Reading a nanobody interface on a Deinococcus multi-ubiquitin domain-containing protein

A single glutamate, set on a helix among glutamine, leucine and an arginine, is the most distinctive feature of this site. It is the only acidic side chain on the helical part of the surface, and it offers a binder a negative charge close to a positive one. The protein that carries it is the multi-ubiquitin domain-containing protein from Deinococcus, and the sequence shown may be one domain of it. The binder is a nanobody of 118 residues. Structures and binding effects alike are inferred by computation here; none has been observed.

Target sequence: MTSNKEQHKPKPQPQHSVNIFINQKKHEVTAATMTPRQLLELAGEQPEQTKLSLKDQGQLHAYDNLDENVPLRNGMHFIATYIGSTPVS
Starting binder sequence: EVQLVESGGGLVQPGGSLRLSCAASDYISRFRAMGWYRQAPGKGREFVAAIFRNGILAYADSVKGRFTISRDNSKNTVYLQMNSLRAEDTAVYYCAALPPGGPGFSYWGQGTQVTVSS

Predicted complex (target, then binder):
């Protein structure tokens, strides 16, 4: 009987952890991808009022689709910019 | 209406450990995420850790490697295991939940005090 006493919930293995920045605050996340919605929520922002952009070497890439999968790499710097709550309709 | 109740706070020496629990009055699988925030005297509320419904974990850099967030959906409970505690971890710790479609983390517990002092 090979019983390891159950270690406390062997849930998040650090098999794929990356360090990212959202509005200059560093986060460790255990995912290969996250959505812009999740990144904004992690930063404490309301996704529908906020644009997420990736800052890479002085260039900004804005994410228009809040639910796309964003591949994560160590050192990514995301910027959350308030755009208001005035949708076209 | 969702009620979040924290427990497990207290006074501990540097290098010590505590485990916080947050029991929810509704299925935690309904939330997009649950997490922990903390607030030290004279400072703003600071993100500590989160667990998303799909299993993604996130940690503030100041706690990575020392704190572990986990959940037990069958008990509607989220945990924060805090190891290697330091004086700068002293704060009131709040459990928070991110409702589906809501404007971010908008359900909060009452907070539990964690004090790290020798």
């Amino acid at each position: 009987m090979t019983s390891n006493k159950e270690q406390h919930k062997p849930k998040p293995q650090p098999q794929h952890s990356v360090n990212i920045f959202i509005n200059q605050k560093k986060h460790e996340v255990t995912a290969a991808t996250m959505t812009p919605r999740q990144l904004l929520e992690l930063a404490g922002e309301q996704p529908e009022q906020t644009k997420l952009s990736l800052k890479d070497q002085g260039q900004l890439h804005a994410y228009d689709n809040l639910d796309e999968n964003v591949p994560l790499r160590n050192g990514m710097h995301f910027i959350a910019t308030y755009i208001g709550s005035t949708p076209v309709s | 209406e969702v009620q979040l109740v924290e427990s497990g706070g207290g006074l501990v020496q540097p290098g010590g450990s505590l485990r916080l629990s947050c029991a929810a009055s509704d299925y935690i699988s309904r939330f997009r995420a649950m997490g922990w925030y903390r607030q030290a005297p004279g400072k703003g509320r600071e993100f500590v850790a989160a667990i998303f419904r799909n299993g993604i974990l996130a940690y503030a850099d100041s706690v990575k490697g020392r704190f572990t967030i986990s959940r037990d959906n069958s008990k509607n409970t989220v945990y924060l295991q805090m190891n290697s505690l330091r004086a700068e971890d002293t704060a009131v710790y709040y459990c928070a939940a991110l409702p589906p479609g809501g404007p971010g983390f908008s359900y909060w517990g009452q907070g539990t005090q964690v004090t790290v002092s020798s």

Both chains are numbered sequentially from their first residue, so the binder numbers do not follow an antibody numbering scheme.

The glutamate is the target's E41. In the starting model, the binder's R32, in CDR1, forms a salt bridge with it while sitting near the like-charged R37 of the target. The binder's L98, in CDR3, also packs against E41. CDR2 covers the neighbouring surface: F52 lies on M34 and Q38, I56 on A31 and M34, and A58 on L42. Along the target's strand edge, L57 and Y59 pair through their backbones with T30 and E28. Next to them, the framework residue D61 forms a salt bridge with K26, K64 hydrogen-bonds to N19, and F47 rests on H27 and L42. P103, in CDR3, touches Q46.

Each candidate below changes one binder residue in the running best. Before reading an answer, try to predict it from the chemistry.

Q: The first candidate carries R32->K in CDR1. Lysine keeps the positive charge facing the target's E41. Is the charge enough?

A: Predicted affinity is lower, and the starting design remains the running best. R32 packs on E41 and forms a salt bridge with it, but with K32 the computed placement is too uncertain for contacts to be read. One inference is that arginine's broader, flatter charged group suits this spot better than lysine's single amine.

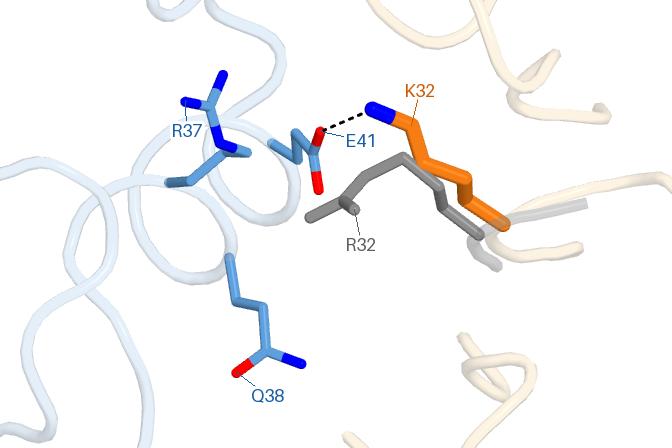
Close-up of R32->K, with the old side chain gray, the new one orange and the target's R37, Q38 and E41 blue. Dashes in these pictures mark polar contacts in a single prediction; the text follows the consensus of the predictions, so the two can differ.

Q: The next candidate has L98->K in CDR3, placing a positive charge where leucine packs on the target's E41. Does an opposite charge help?

A: This mutation is predicted to be strongly harmful, so L98 stays. The old contact is a nonpolar side chain resting against E41; the new complex has no placement reliable enough to show what replaces it. A plausible reading is that a long charged chain is a poor substitute for a compact greasy one here, even with an acid nearby.

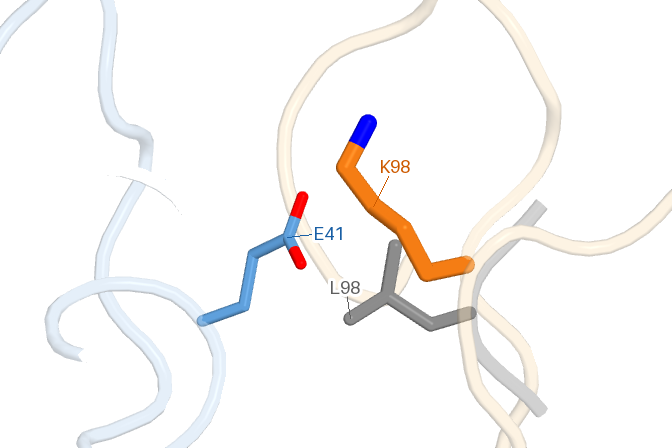
Close-up of L98->K beside the target's E41.

Q: At the same CDR3 position, L98->F keeps the side chain nonpolar but makes it bulkier and aromatic. Does the larger surface pay off?

A: Predicted binding is reduced, and the running best does not change. L98 packs on the target's E41, whereas F98 comes without a dependable pose, so its contacts cannot be compared. The flat ring may simply be too big for the space that leucine fills.

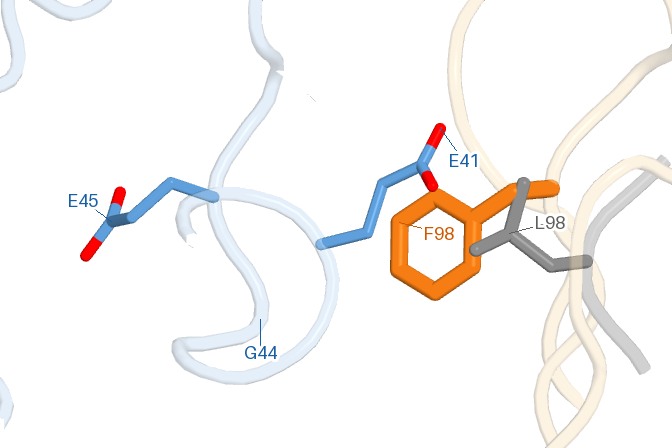
Close-up of L98->F, with the target's E41, G44 and E45 drawn.

Q: L98->G goes the other way and removes the side chain altogether. How much does the leucine matter?

A: The mutation is expected to reduce affinity, and leucine is kept. Here the contacts do tell a story: L98 packs on the target's E41, while G98 holds no lasting contact with the target. Glycine has no side chain to bury, which probably accounts for at least part of the loss.

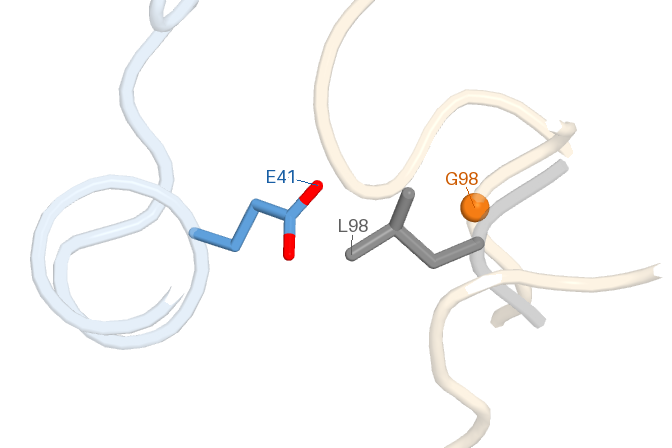
Close-up of L98->G beside the target's E41.

Q: Back in CDR1, R32->F trades the charged side chain for an aromatic one. Can a ring replace the salt bridge to the target's E41?

A: Predicted affinity is much lower, and R32 stays in the running best. Phenylalanine has no charge, so it cannot form the salt bridge that arginine makes with E41. That loss is a likely contributor, though the predicted complex is too uncertain to show where the ring goes.

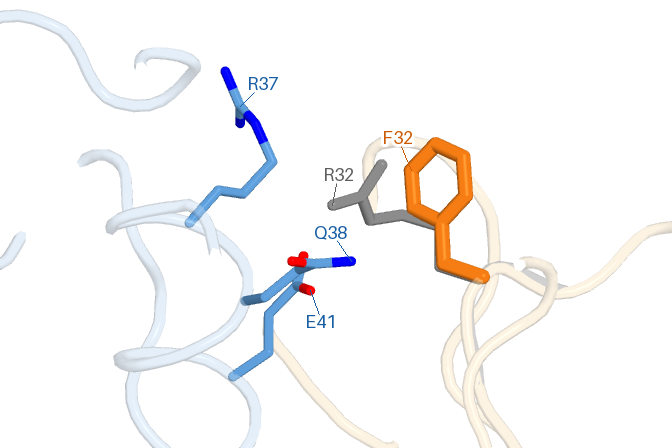
Close-up of R32->F, with the variant laid onto the earlier design's pose and the target's R37, Q38 and E41 drawn.

Q: L98->R puts a second arginine near the target's E41, this time from CDR3. Does it add a useful charge pair?

A: It is predicted to be very harmful and is not carried forward. L98 packs on E41 without any charge of its own; for R98 the prediction gives no placement worth trusting. As an inference, a large charged group does not suit a position that leucine occupies with a small nonpolar one.

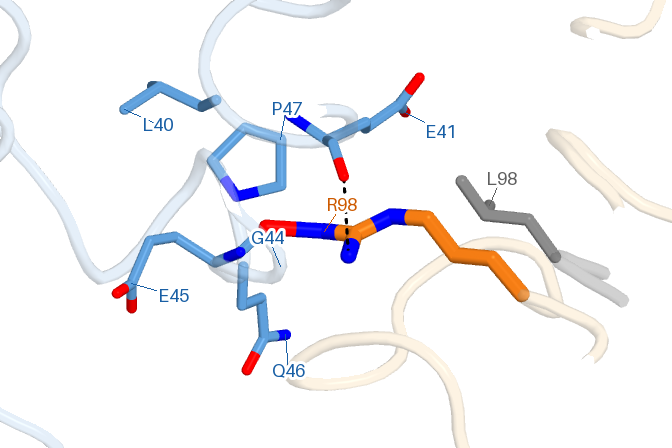
Close-up of L98->R, with the target's L40, E41, G44, E45, Q46 and P47 drawn.

Q: Further along CDR3, F105 lies at the edge of the contact and only grazes the target's E41. The mutation F105->W swaps one aromatic residue for a larger one that can also hydrogen-bond. What follows?

A: Predicted binding is greatly improved, and the design with W105 becomes the running best. The tryptophan side chain now hydrogen-bonds to the backbone of E41, something phenylalanine has no polar group to do. The new bond, together with the larger aromatic surface, is a reasonable explanation for the gain.

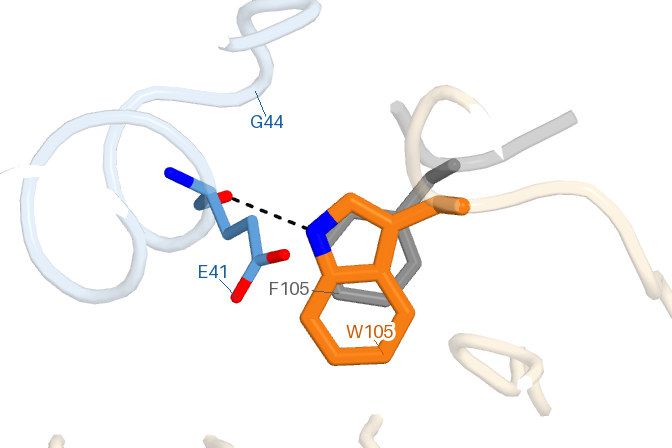
Close-up of F105->W, with the target's E41 and G44 drawn.

Q: With W105 in place, L98->M offers another nonpolar side chain, similar in bulk to leucine but unbranched and more flexible. Is it an even trade?

A: No: the mutation is expected to reduce affinity sharply, and L98 remains. Leucine packs on the target's E41, but the methionine version lacks a convincing pose. Methionine's flexibility might cost something, yet the contacts themselves do not explain so large a drop.

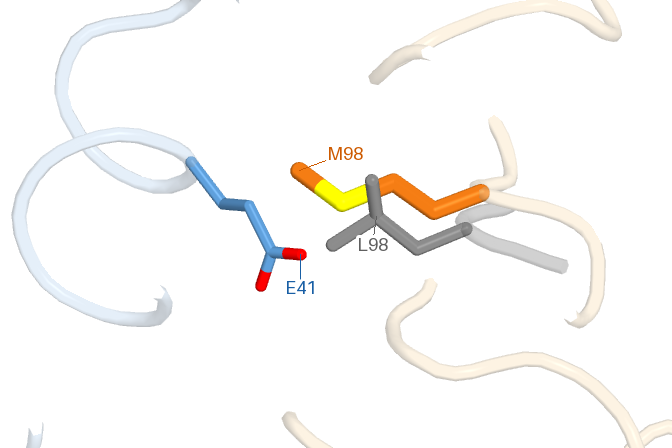
Close-up of L98->M beside the target's E41.

Q: W105->H replaces the CDR3 tryptophan with a smaller, more polar ring that can still hydrogen-bond. Does it serve as well against the target?

A: Predicted affinity is far lower, so W105 is retained. The tryptophan side chain hydrogen-bonds to the backbone of E41; with H105, no equivalent contact can be established because the predicted placement is unsure. Histidine's smaller aromatic surface may be part of the reason.

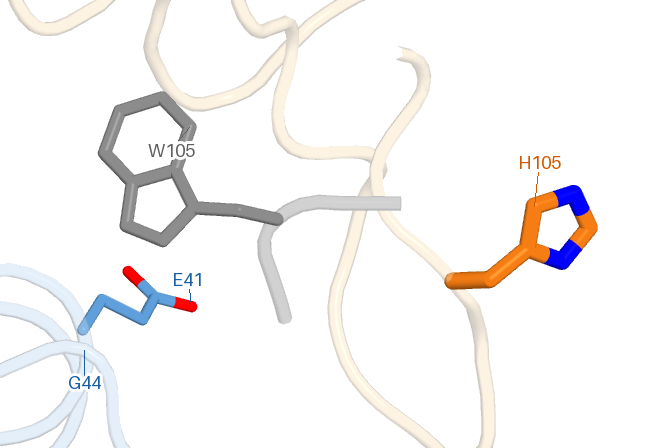
Close-up of W105->H, with the variant laid onto the earlier design's pose and the target's E41 and G44 drawn.

Q: L57, in CDR2, pairs with the target's T30 through its backbone and also packs on it. L57->Y adds a ring and a hydroxyl. Do extra contacts follow, and do they help?

A: Contacts are gained, yet the mutation is predicted to be strongly harmful, and L57 stays. Y57 keeps the backbone bonds to T30, and its side chain reaches the target's K9 and P10, hydrogen-bonding to the backbone of K9. Meanwhile, the binder's R32 no longer packs on R37. That loss may matter, but these contacts do not fully explain the result.

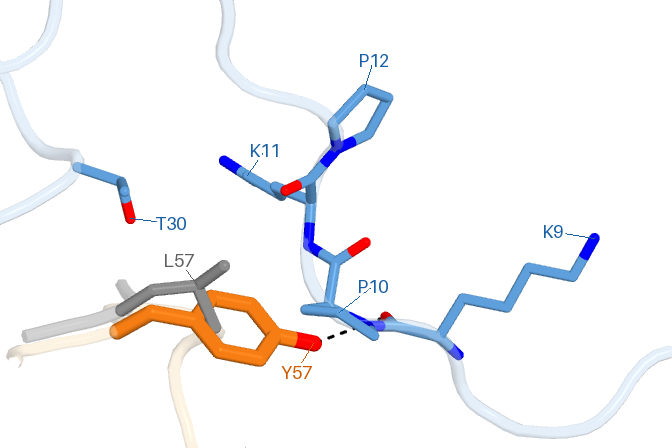
Close-up of L57->Y, with the target's K9, P10, K11, P12 and T30 drawn.

Q: R32->V places a small, branched, nonpolar residue in CDR1. In the running best, R32 packs on the target's R37 and forms a salt bridge with E41. What does valine keep?

A: Very little, and predicted binding is much reduced; arginine is kept. V32 only skims E41, with no charge to pair with the acid and no recorded packing on R37. The missing salt bridge is the simplest inferred cause.

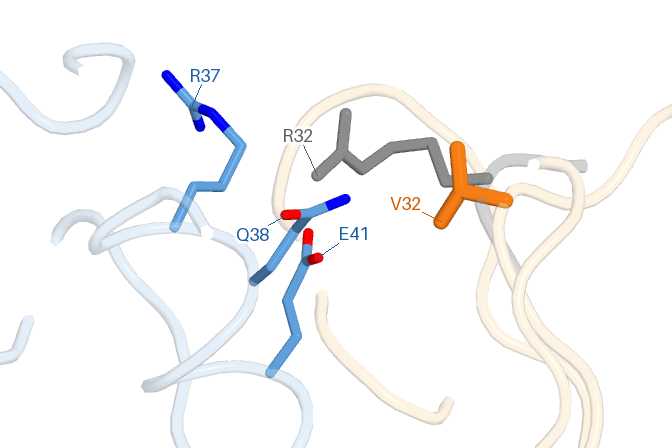
Close-up of R32->V, with the target's R37, Q38 and E41 drawn.

Q: F52, in CDR2, packs on the target's M34 and Q38. F52->Y keeps the ring and adds one hydroxyl. Is that a free improvement?

A: The mutation is predicted to be very harmful, and F52 is kept. Locally, the change looks favorable: Y52 still packs on M34 and Q38, adds L42, and hydrogen-bonds to the backbone of Q38. Elsewhere, however, the binder's R32 stops packing on the target's R37. The added polar group may carry a burial cost, but the contacts leave the size of the loss unexplained.

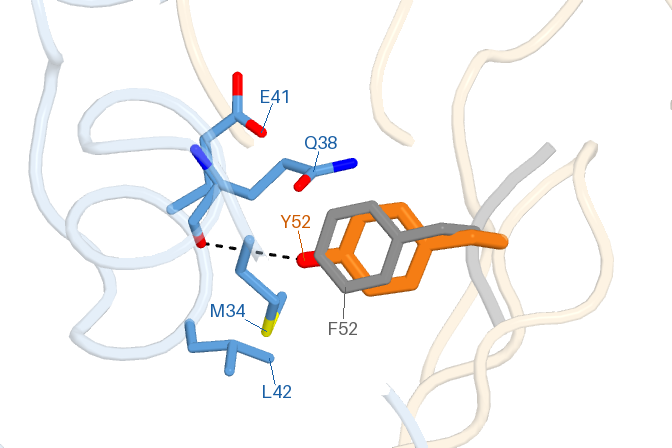
Close-up of F52->Y, with the target's M34, Q38, E41 and L42 drawn.

Q: L98->E sets an acidic side chain in CDR3 next to the target's own acid, E41. What does the like charge do?

A: It is expected to reduce affinity severely, and the running best keeps L98. The nonpolar packing on E41 gives way to a model without a credible pose. Repulsion between two negative charges, on top of the lost nonpolar surface, is a sensible inference.

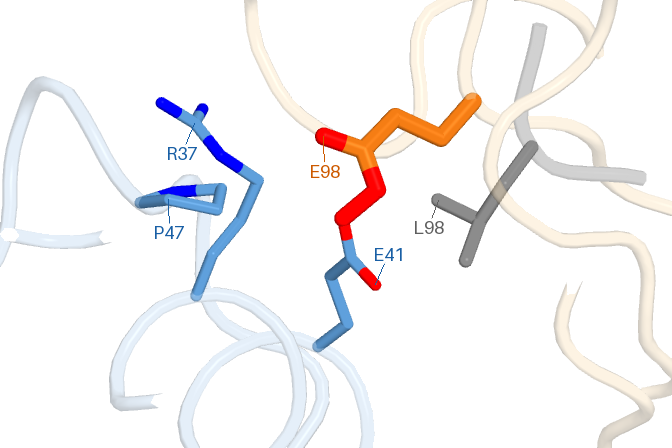
Close-up of L98->E, with the target's R37, E41 and P47 drawn.

Q: In CDR2, N54 comes close to the target's Q38 without a substantial contact. N54->D changes little in size but adds a negative charge. Does it engage?

A: Predicted affinity is higher, and D54 joins W105 in the running best. The aspartate hydrogen-bonds to Q38, where the asparagine makes only slight contact. This bond may contribute, but the whole pose shifts as well, so the gain cannot be pinned on it.

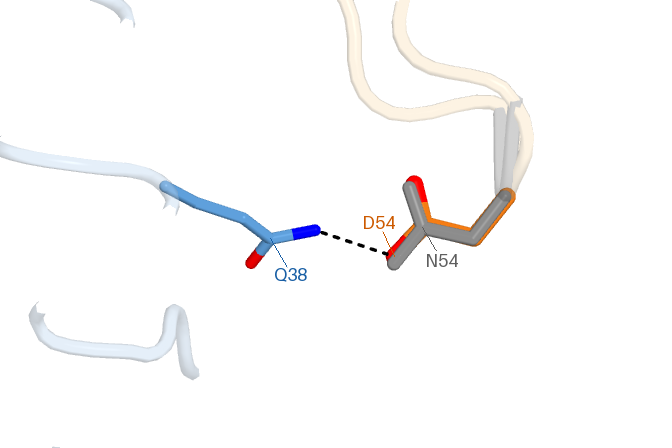
Close-up of N54->D, with the old binder laid onto the new pose and the target's Q38 drawn.

Q: L98->H brings a modest-sized, polar aromatic ring to the CDR3 position facing the target's E41. Could it pack and hydrogen-bond at once?

A: Predicted binding is far weaker, and the mutation is dropped. L98 packs on E41, while H98 leaves the complex without a placement that can be relied on. Histidine's polarity is a likely drawback where leucine supplies a purely nonpolar surface.

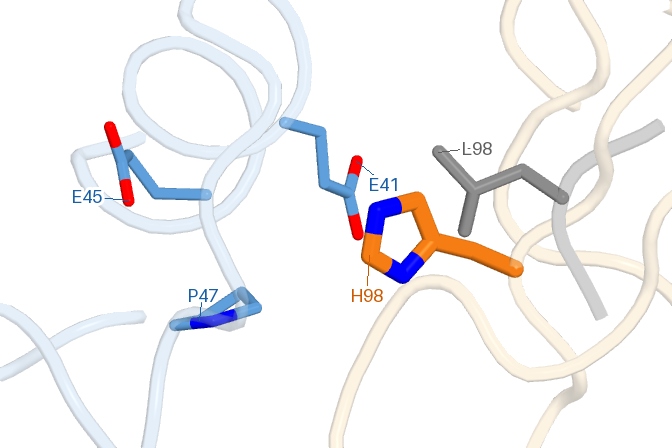
Close-up of L98->H, with the target's E41, E45 and P47 drawn.

Q: L98->I keeps the same atoms as leucine but moves the branch closer to the backbone. Can so small a change register at the target's E41?

A: It can: the mutation is predicted to be helpful, and I98 enters the running best beside W105 and D54. Packing on E41 is retained, and the binder's P103 now packs on the target's Q46, a contact absent just before. Isoleucine's shape may fit a little better and steady the loop, though that remains an inference.

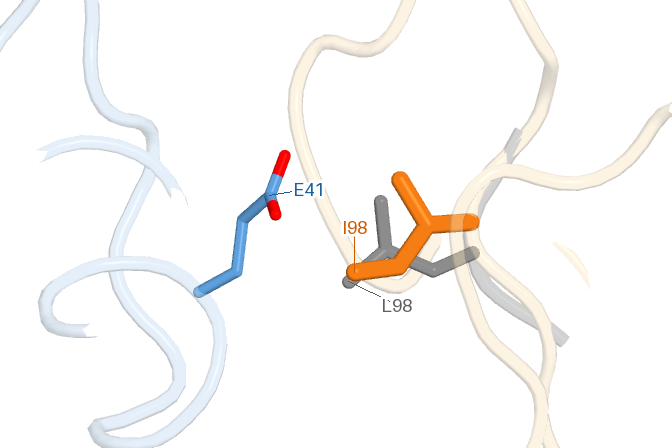
Close-up of L98->I beside the target's E41.

Q: D54->T tests CDR2 again, replacing the charged aspartate with a small neutral residue that still has a hydroxyl. Does the hydrogen bond to the target's Q38 prove essential?

A: The mutation is predicted to be harmless, with affinity essentially unchanged; D54 stays in the running best. T54 loses the hydrogen bond and just brushes Q38. Since so little follows from that loss, the bond is probably not a major source of predicted affinity.

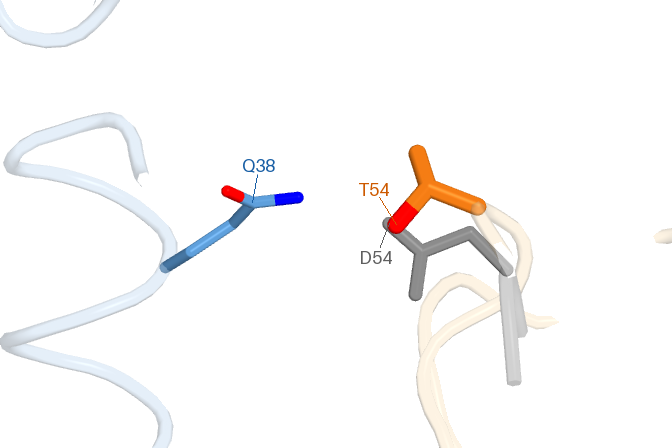
Close-up of D54->T beside the target's Q38.

Q: R32->T gives CDR1 a short, neutral, polar side chain. In the running best, R32 packs on both R37 and E41 of the target and forms a salt bridge with E41. Can a hydroxyl stand in?

A: It cannot, according to the prediction: affinity is much lower, and arginine remains. T32 has only a marginal contact with E41. Threonine is too short and uncharged to restore the ion pair, which plausibly explains much of the loss.

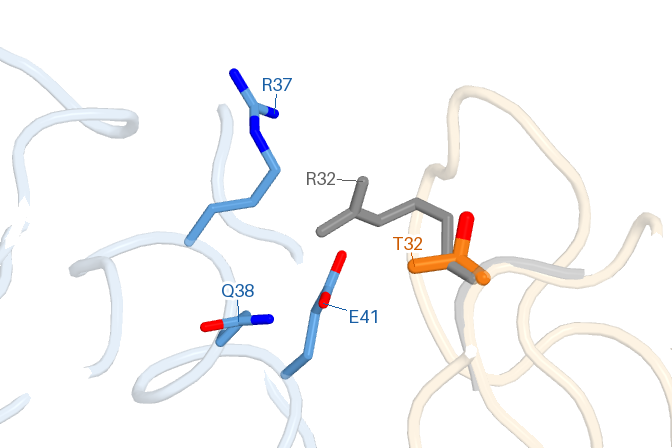
Close-up of R32->T, with the target's R37, Q38 and E41 drawn.

Q: R32->S leaves an even smaller polar side chain at that CDR1 position. What remains of the contact with the target's R37 and E41?

A: Nothing lasting remains, and predicted binding is reduced, so R32 is kept. S32 makes no stable contact with the target, whereas arginine packs on both residues and pairs with E41. The missing charge and reach are again the likeliest reasons.

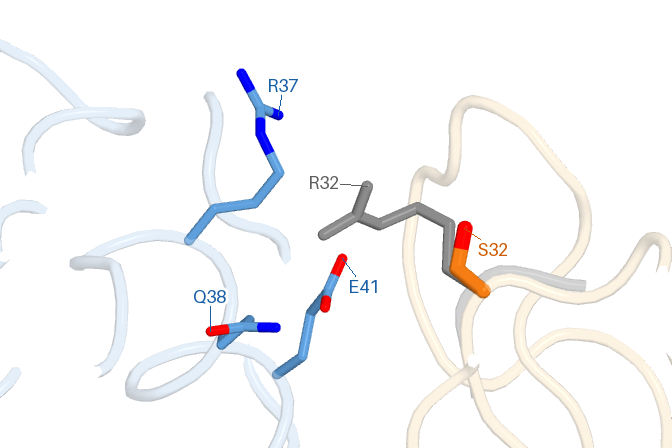
Close-up of R32->S, with the target's R37, Q38 and E41 drawn.

The overall best is therefore the design carrying F105->W, N54->D and L98->I, and its predicted affinity is far higher than that of the starting binder.

Final binder sequence: EVQLVESGGGLVQPGGSLRLSCAASDYISRFRAMGWYRQAPGKGREFVAAIFRDGILAYADSVKGRFTISRDNSKNTVYLQMNSLRAEDTAVYYCAAIPPGGPGWSYWGQGTQVTVSS

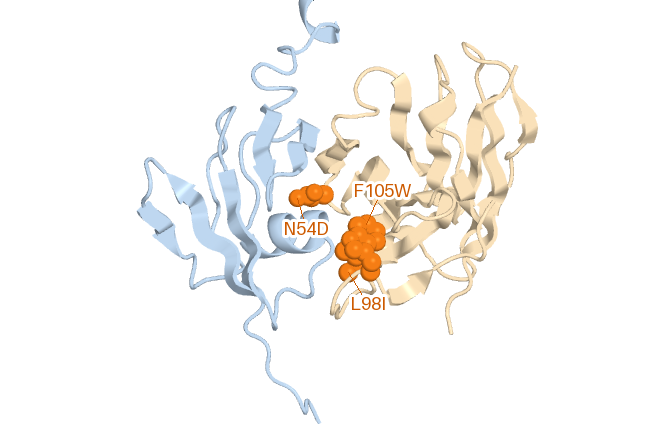
The whole final complex, with the target pale blue, the binder pale orange and the side chains that differ from the start shown as orange spheres.

What does this target want from a binder? Around E41, the predictions favor three different kinds of side chain. Position 32 favors arginine, which pairs with E41 and packs on R37. Lysine keeps the charge and still loses, while phenylalanine, valine, threonine and serine lose as well, so charge alone does not seem to be enough. Position 98 favors a compact, branched, nonpolar residue: isoleucine first, then leucine. Glycine, phenylalanine, methionine, histidine and charged residues of either sign all fare worse there. Position 105 favors tryptophan, whose side chain hydrogen-bonds to the backbone of E41; phenylalanine and histidine are weaker choices.

In CDR2, position 52 favors phenylalanine on M34 and Q38, and position 57 favors leucine beside T30. Tyrosine is predicted to hurt at both, even though it gains local contacts, so a longer list of contacts is no guarantee of a better design. Position 54 is more tolerant. Aspartate is predicted to beat asparagine, but threonine does about as well as aspartate, so the hydrogen bond to Q38 is not a firm requirement.

The remaining contacts are seen in the model but not tested by mutation: F47 on H27 and L42, I56 on A31 and M34, A58 on L42, the backbone pairing of Y59 with E28, D61 with K26, K64 with N19, and P103 on Q46. Keeping them is a cautious choice rather than a demonstrated need. Overall, the predictions favor an arginine for the acid, a small greasy contact and a tryptophan beside it, and nonpolar CDR2 residues left free of added hydroxyls at positions 52 and 57.